The starting design is a nanobody of 112 residues, set against a MarR family DNA-binding transcriptional regulator from Paenibacillus. Structures and outcomes alike come from computational prediction, not measurement.

Target: MDHIHDYANRIGMAMWKTHRRMSAEMAEYKEHGLTGPQFFMLNMISFEGPTKVARLAERMEVKPSATTVMLDRLEQSGFIVREMDKNDRRAVIVSLTPKGKDVLKQVKKESNEILSRFLSVLSDDELETFTHLYEKLIPEEAKE

Starting design: EVQLVESGGGLVQAGGSLRLSCVASGITLSTFEVAWYRQPPGNERDWVATIFIGFIFYADSVKGRFTVSRDNAKNTLYLQMNSLEPEDTATYYCWDGKFFIWGQGTLVTVSS

Predicted starting complex, target first:
Amino acid sequence: MDHIHDYANRIGMAMWKTHRRMSAEMAEYKEHGLTGPQFFMLNMISFEGPTKVARLAERMEVKPSATTVMLDRLEQSGFIVREMDKNDRRAVIVSLTPKGKDVLKQVKKESNEILSRFLSVLSDDELETFTHLYEKLIPEEAKE
Amino acid sequence: EVQLVESGGGLVQAGGSLRLSCVASGITLSTFEVAWYRQPPGNERDWVATIFIGFIFYADSVKGRFTVSRDNAKNTLYLQMNSLEPEDTATYYCWDGKFFIWGQGTLVTVSS
């Protein structure tokens, strides 16, 4: 039991150091003009598909007023559109434009390149084992 | 508006103490990673302290003198700085790792 706690501390430090380095490299790719909050919001809209603004605010843990300001800026940049929900006139549906999908695709490509470089320190056998072990930690309810 | 606002900086004599605050507005401070960084005059931004998924890490230069903490009810990150040295003079920045945003900074000057 006690040695599992010691391993957890070591893994926590390694995770943090790795995350810090990857975050620094991601900052170098901000030439596409997205702030961190804007990228996170676009990614959430992409994952959900067309979704209510209220739901988006809840999922992001952002106050409704701040969500509206962020959406205004994304719409002004041409990345999203907002429309009144046909079945609920008090609800607004947000979705990505083609331009929004394109910028998100570029950022995802950059993210994959960064992760790939970090993984490149592993041999092929190590990479296979690491991936298997890390996937083994996924809770059963999250494996969909 | 989503932002982080630092406060509590100022001029202090060596050996003194200061407590910095970072208040988040528009978002809840990340439960994943929040941190303090500092930028000494004419130098690059250096890491100071982090809360990462409940783990707390400190740079060697501040270990034992600085304490990072958070108050979720006030949506605030703190940095308690004790036994301040002239080398601690810097602009201190708060950072949120969920949204990758920085505060505007608060200047700390430690005089000898």

Numbering runs sequentially along each chain, without an antibody scheme. The binder's Trp47, Thr50, Phe52 and Phe57 gather around Trp16 on a target helix, while Phe32 and Glu33 reach the target's nearby His19. CDR3 meets the target's Pro37, Phe40 and Met60 to Val62. The binder's Gly26 hydrogen-bonds to the backbone of target Lys63, and its Glu1 forms a salt bridge with target Arg73.

Problem: Would p.Gly26Met with p.Phe32Thr make a stronger or weaker predicted binder?

Solution: Neither; it seems equivalent, so the starting design remains the working design. In CDR1, Met26 keeps the backbone bond and adds side-chain contact with the target's Lys63 and Ala66, while Thr32 loses the old ring's contact with target His19. The effects may cancel, or both may be small.

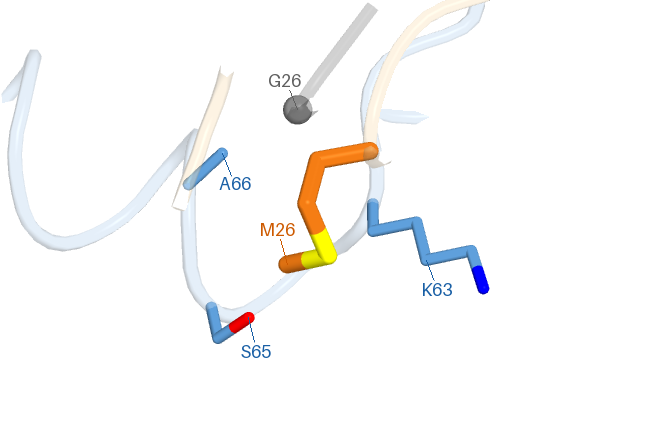
Substitution p.Gly26Met near target Lys63, Ser65 and Ala66, with old in gray, new in orange and target residues in blue. These views use one predicted model apiece and draw its polar contacts as dashes; the text goes by what most predictions agree on, which may be fewer bonds.

Problem: With p.Phe55Leu and p.Phe100Met, is the variant predicted to bind less well than the working design?

Solution: No, better, and both are carried forward. In CDR2, Leu55 keeps only Gly12 of the target's Ala8, Asn9 and Gly12. In CDR3, Met100 settles against target Gly36, which phenylalanine only grazed. Elsewhere, the binder's Thr28 gains a backbone bond to Glu61, and its Phe57 reaches Gly12. Flexible side chains may fit these glycine-bearing helices more closely, though neither substitution is tested alone.

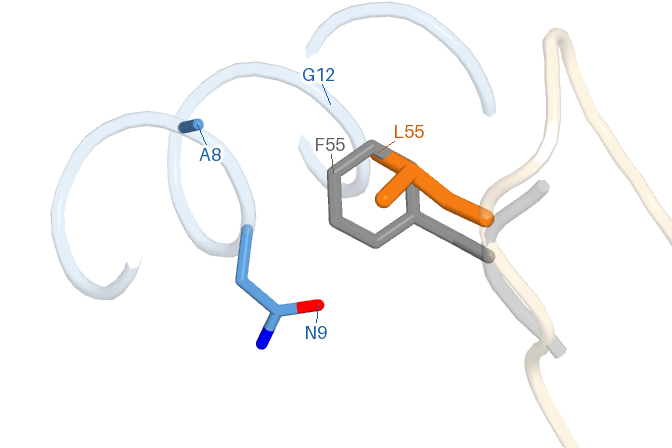
Substitution p.Phe55Leu beside target Ala8, Asn9 and Gly12.

Problem: Do p.Glu33Phe and p.Phe57Pro strengthen or weaken the modelled complex?

Solution: They weaken it greatly and are dropped. Glu33 in CDR1 had hydrogen-bonded to the target's Trp16 and His19, and Phe57 in CDR2 had covered Gly12, Met13 and Trp16. The variant cannot be placed reliably. Phenylalanine cannot make those bonds and proline may distort the backbone, so either could be responsible.

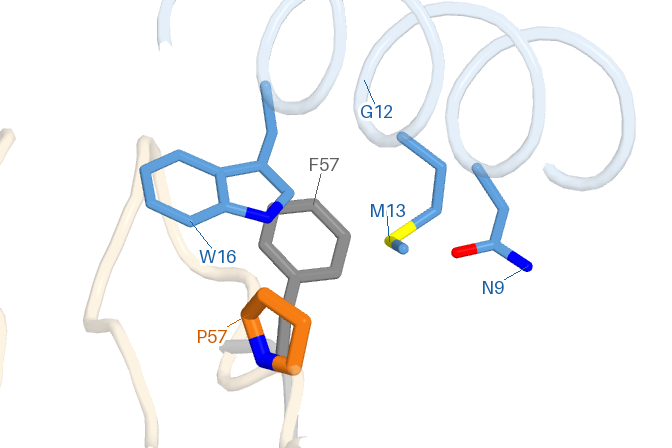
Substitution p.Phe57Pro with target Asn9, Gly12, Met13 and Trp16.

Problem: Do p.Gly26Met and p.Phe99Tyr disrupt the predicted association?

Solution: No, it is essentially unaffected, and the working design stands. Met26 again touches the target's Lys63 and Ala66. In CDR3, Tyr99 retains target Phe40 and Val62 but exchanges Pro37 for hydrogen bonds to the backbone of Met60 and Glu61. Burying a hydroxyl costs it its water, which may offset the new bonds.

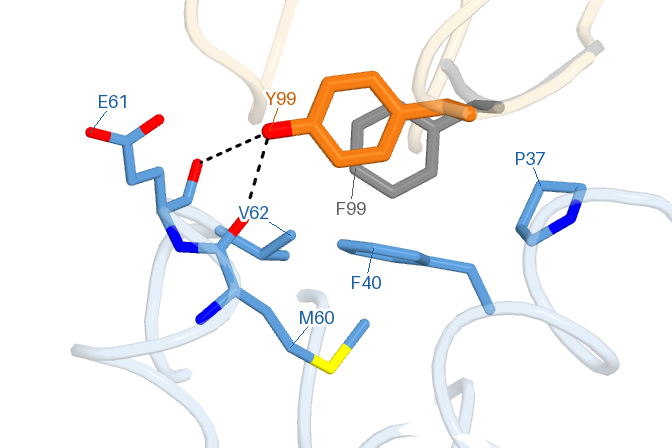
Substitution p.Phe99Tyr among target Pro37, Phe40, Met60, Glu61 and Val62.

Problem: Is predicted binding impaired by p.Phe99Leu?

Solution: No, it is preserved, and the working design keeps Phe99. Leucine still meets the target's Pro37 and Phe40 but loses Val62, while the binder's Thr28 comes to rest against Glu61. This hydrophobic patch apparently does not require a ring.

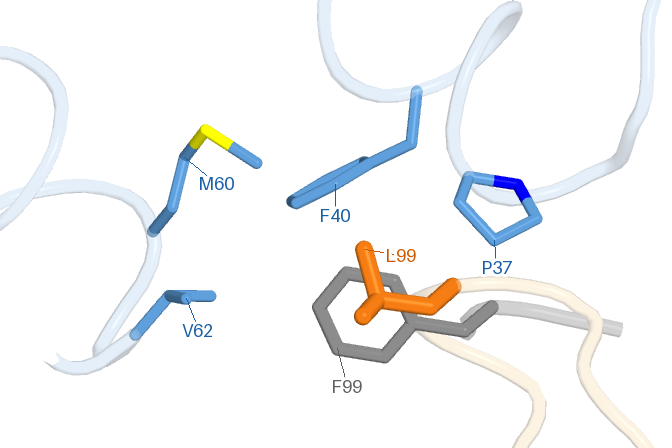
Substitution p.Phe99Leu near target Pro37, Phe40, Met60 and Val62.

Problem: For predicted binding, is p.Lys98Trp an upgrade or a downgrade?

Solution: A downgrade, and it is discarded. Lys98 in CDR3 lays its carbon chain against target Phe40, while its charged tip bonds to the Met60 backbone and pairs with Glu61. Tryptophan keeps only the Phe40 contact, suggesting that the polar interactions matter.

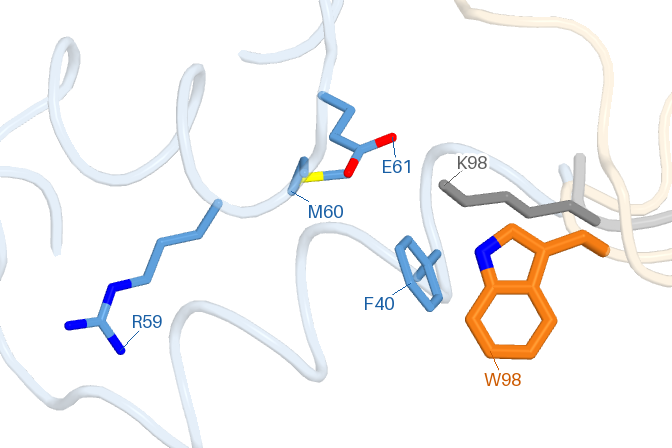
Substitution p.Lys98Trp beside target Phe40, Arg59, Met60 and Glu61.

Problem: Would p.Gly26Arg with p.Phe57Tyr make a stronger or weaker candidate?

Solution: Neither, by prediction, so nothing is adopted. Arg26 keeps the backbone bond and reaches target Ala66. Tyr57 stays against target Met13 and hydrogen-bonds to its backbone but loses Gly12 and Trp16, perhaps an even exchange. The binder's Thr28 again leans on Glu61.

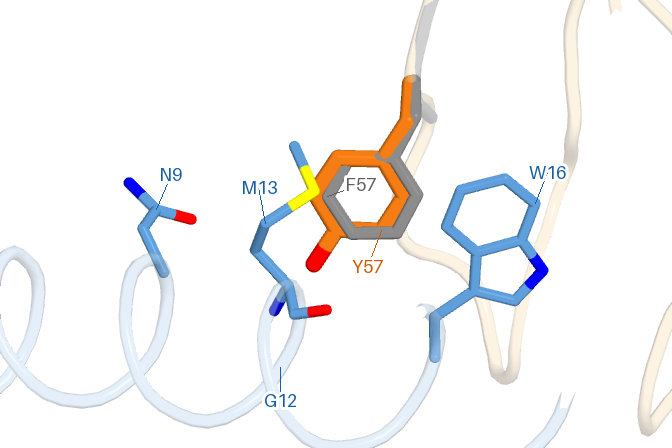
Substitution p.Phe57Tyr alongside target Asn9, Gly12, Met13 and Trp16.

Problem: Is the p.Phe99His variant expected to bind less well than the working design?

Solution: No, about as well, and it is not retained. The smaller, polar ring keeps target Phe40, loses Pro37 and Val62, and hydrogen-bonds to the Met60 backbone. That bond may compensate for the lost hydrophobic contact.

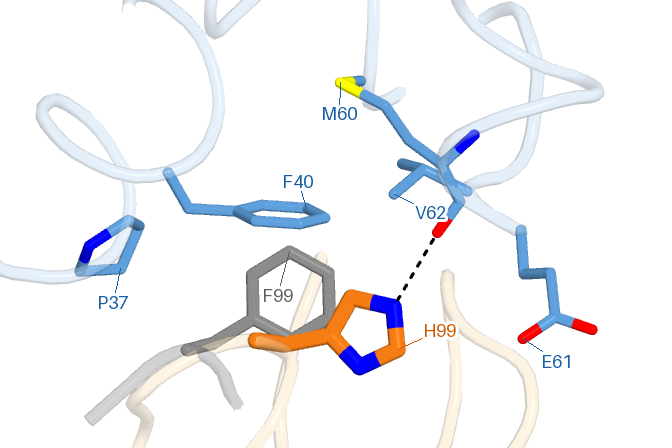
Substitution p.Phe99His among target Pro37, Phe40, Met60, Glu61 and Val62.

Problem: Do p.Ile27Phe and p.Phe99Met strengthen or weaken the modelled complex?

Solution: They strengthen it, and both join the working design. In CDR1, Phe27 rests on target Val62, which isoleucine only brushed. Met99 keeps phenylalanine's partners, Pro37, Phe40 and Val62. The binder's Val2 gains Pro37 and its Thr28 leans on Glu61, although Glu33 loses its bond to Trp16. Fuller hydrophobic coverage is a plausible cause, but the credit cannot be divided.

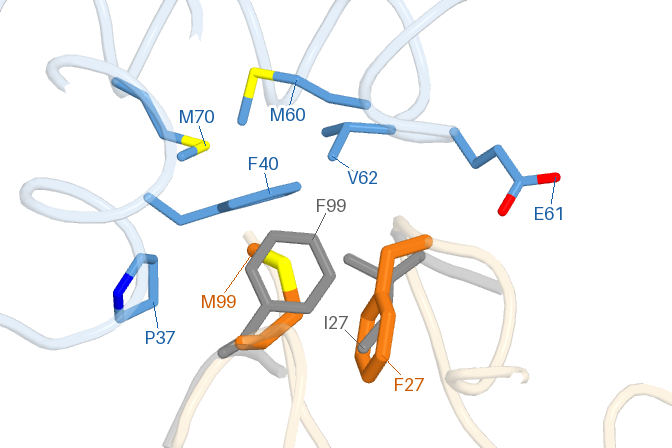
Substitutions p.Phe99Met and p.Ile27Phe with target Pro37, Phe40, Met60, Glu61, Val62 and Met70.

Problem: Do p.Phe52Lys and p.Lys98Phe disrupt the predicted association?

Solution: Yes, severely, and both are rejected. No dependable arrangement of the complex emerges. Phe52 in CDR2 had covered the target's Met15, Trp16 and His19, a largely nonpolar surface probably ill suited to a charge. Phe98, meanwhile, cannot reproduce lysine's bonds to Met60 and Glu61.

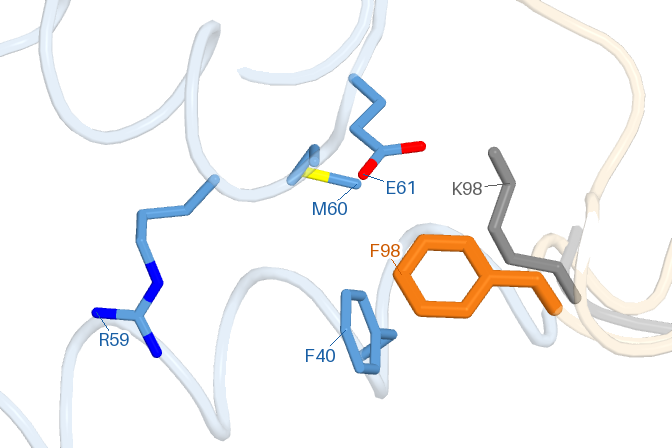
Substitution p.Lys98Phe with target Phe40, Arg59, Met60 and Glu61.

Problem: Is predicted binding impaired by p.Thr50Phe with p.Lys98Val?

Solution: Yes, badly, and neither is kept. In CDR2, Phe50 adds target Arg20 to threonine's Trp16 contact, but Val98 holds only Phe40, and the binder's Phe32 leaves His19. Losing lysine's polar bonds probably contributes; a bulky ring at 50 may also shift the fit.

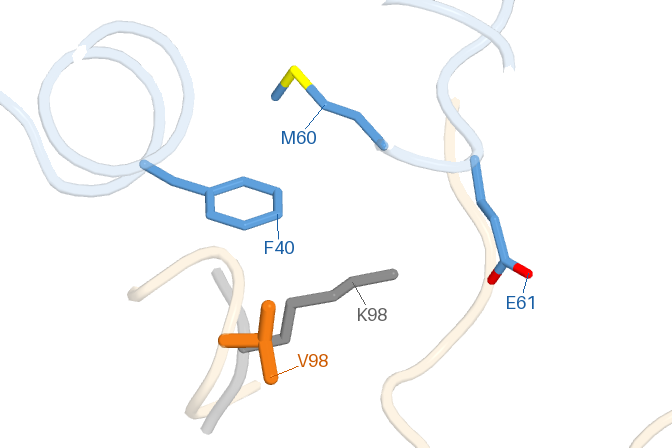
Substitution p.Lys98Val near target Phe40, Met60 and Glu61.

Problem: For predicted binding, is p.Phe52Ile an upgrade or a downgrade?

Solution: A downgrade, so Phe52 stays. Isoleucine keeps target Trp16 but loses Met15 and His19, and the binder's Phe32 also slips from His19. Hydrophobicity alone seems insufficient here; the ring's breadth probably lets it span the helix face.

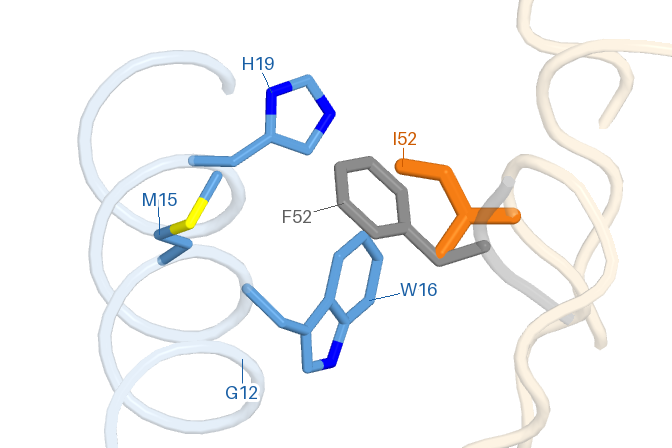
Substitution p.Phe52Ile beside target Gly12, Met15, Trp16 and His19.

Problem: Would p.Gly26Thr make a stronger or weaker predicted binder?

Solution: Stronger, it seems, and it is carried forward. Thr26 makes the same backbone bond to target Lys63 and no new contact of its own. However, the binder's Ser25 gains a hydrogen bond to Lys63 and its Glu1 lies closer against Arg73, while Met99 loses Val62. Branched threonine may steady this backbone stretch. Methionine and arginine brought no evident gain here, but were tried in pairs on earlier designs.

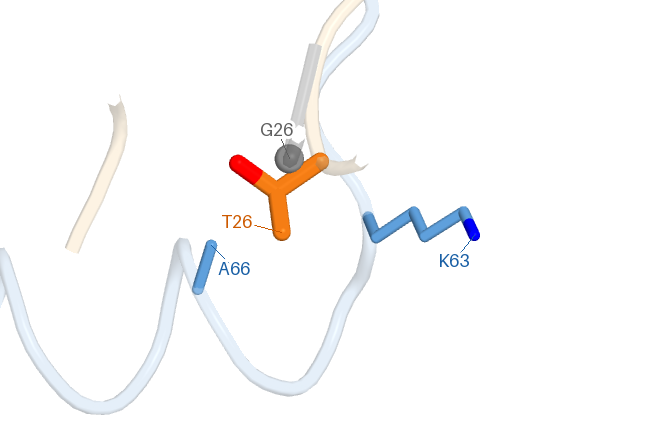
Substitution p.Gly26Thr near target Lys63 and Ala66.

Problem: Is the p.Phe32Tyr variant expected to bind less well than the working design?

Solution: No, just as well, and Phe32 remains. Either ring lies against target His19, and the added hydroxyl finds no partner on the target.

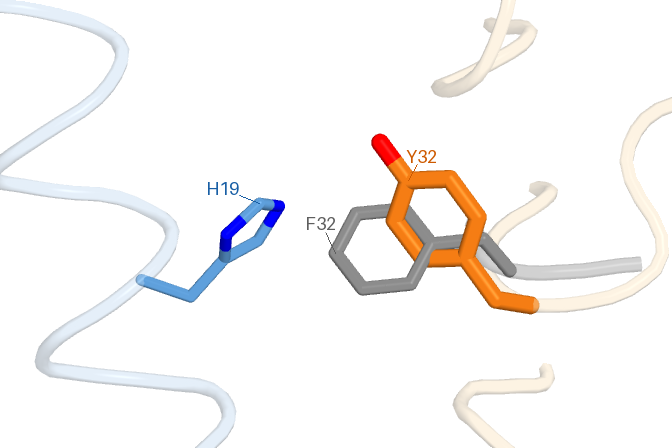
Substitution p.Phe32Tyr next to target His19.

Problem: Do p.Phe57Leu and p.Lys98Asp strengthen or weaken the modelled complex?

Solution: They weaken it and are set aside. Leu57 keeps the target's Met13 and Trp16 but loses Gly12. Asp98 scarcely reaches Phe40, forfeits lysine's polar bonds and puts a negative charge near target Glu61, which makes it the likelier cause. New contacts from the binder's Thr28 to Glu61 and Glu33 to Trp16 do not make up the loss.

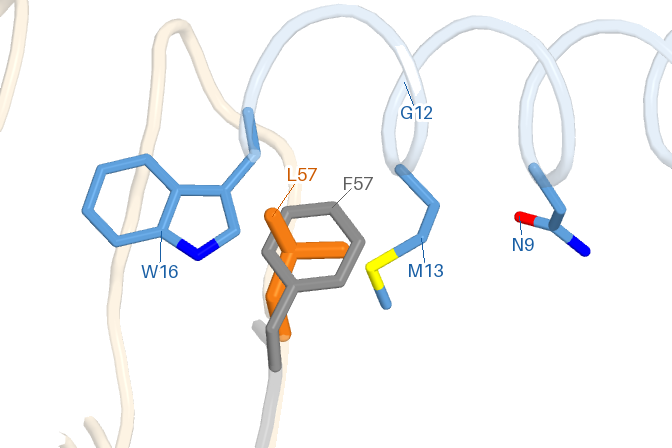
Substitution p.Phe57Leu with target Asn9, Gly12, Met13 and Trp16.

Problem: Do p.Phe32Leu and p.Phe57Tyr disrupt the predicted association?

Solution: No, it is about the same, and the working design is unchanged. Leu32 loses target His19, while Tyr57 keeps Met13 and Trp16 and hydrogen-bonds to the backbone of Gly12 and Met13. The binder's Glu33 gains contact with Trp16, and its Glu1 parts from Arg73. Gains and losses may balance.

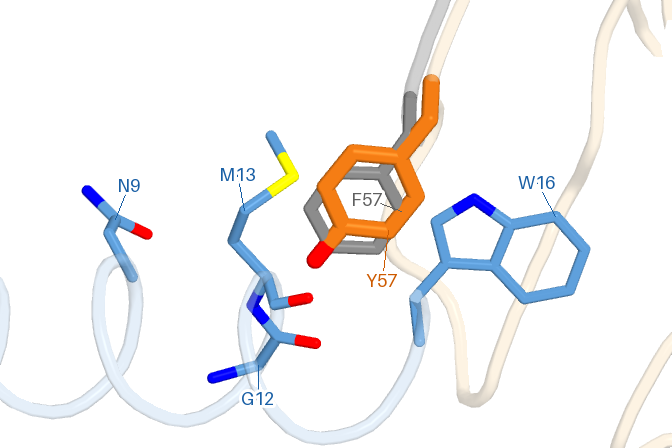
Substitution p.Phe57Tyr beside target Asn9, Gly12, Met13 and Trp16.

The best design overall carries p.Gly26Thr, p.Ile27Phe, p.Phe55Leu, p.Phe99Met and p.Phe100Met. It is predicted to bind far better than the start, with moderate confidence in the modelled interface.

Final design: EVQLVESGGGLVQAGGSLRLSCVASTFTLSTFEVAWYRQPPGNERDWVATIFIGLIFYADSVKGRFTVSRDNAKNTLYLQMNSLEPEDTATYYCWDGKMMIWGQGTLVTVSS

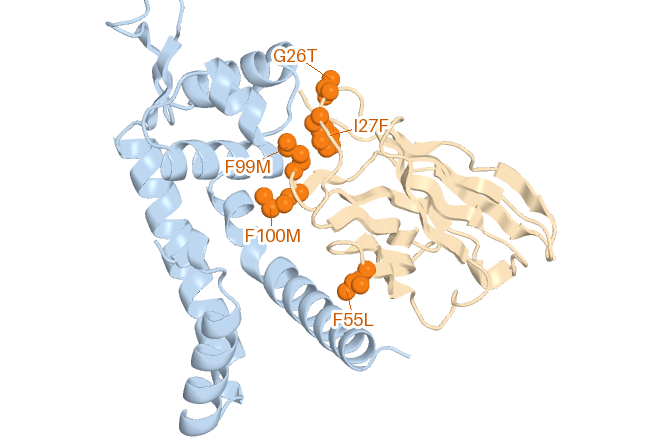
The whole final complex, with the target pale blue, the binder pale orange and side chains that differ from the start as orange spheres.

The predictions favor a binder that covers the target's Trp16 helix with broad hydrophobic side chains, notably phenylalanine at binder position 52, with phenylalanine or tyrosine at 57. They favor lysine at 98, whose chain meets target Phe40 while its charge reaches Met60 and Glu61; every variant lacking it fares worse. Along the target's Glu61 to Lys63 loop, they favor backbone hydrogen bonds from binder residues 25 to 28, with threonine at 26. Phe27 with Met99, and Leu55 with Met100, are favored as pairs, though 99 accepts varied side chains and 32 also appears tolerant.

The predictions argue against hydrophobic or acidic replacements at 98 and a smaller or charged residue at 52. Phe33, Pro57 and Phe50 also warrant caution, though each appears only alongside another substitution.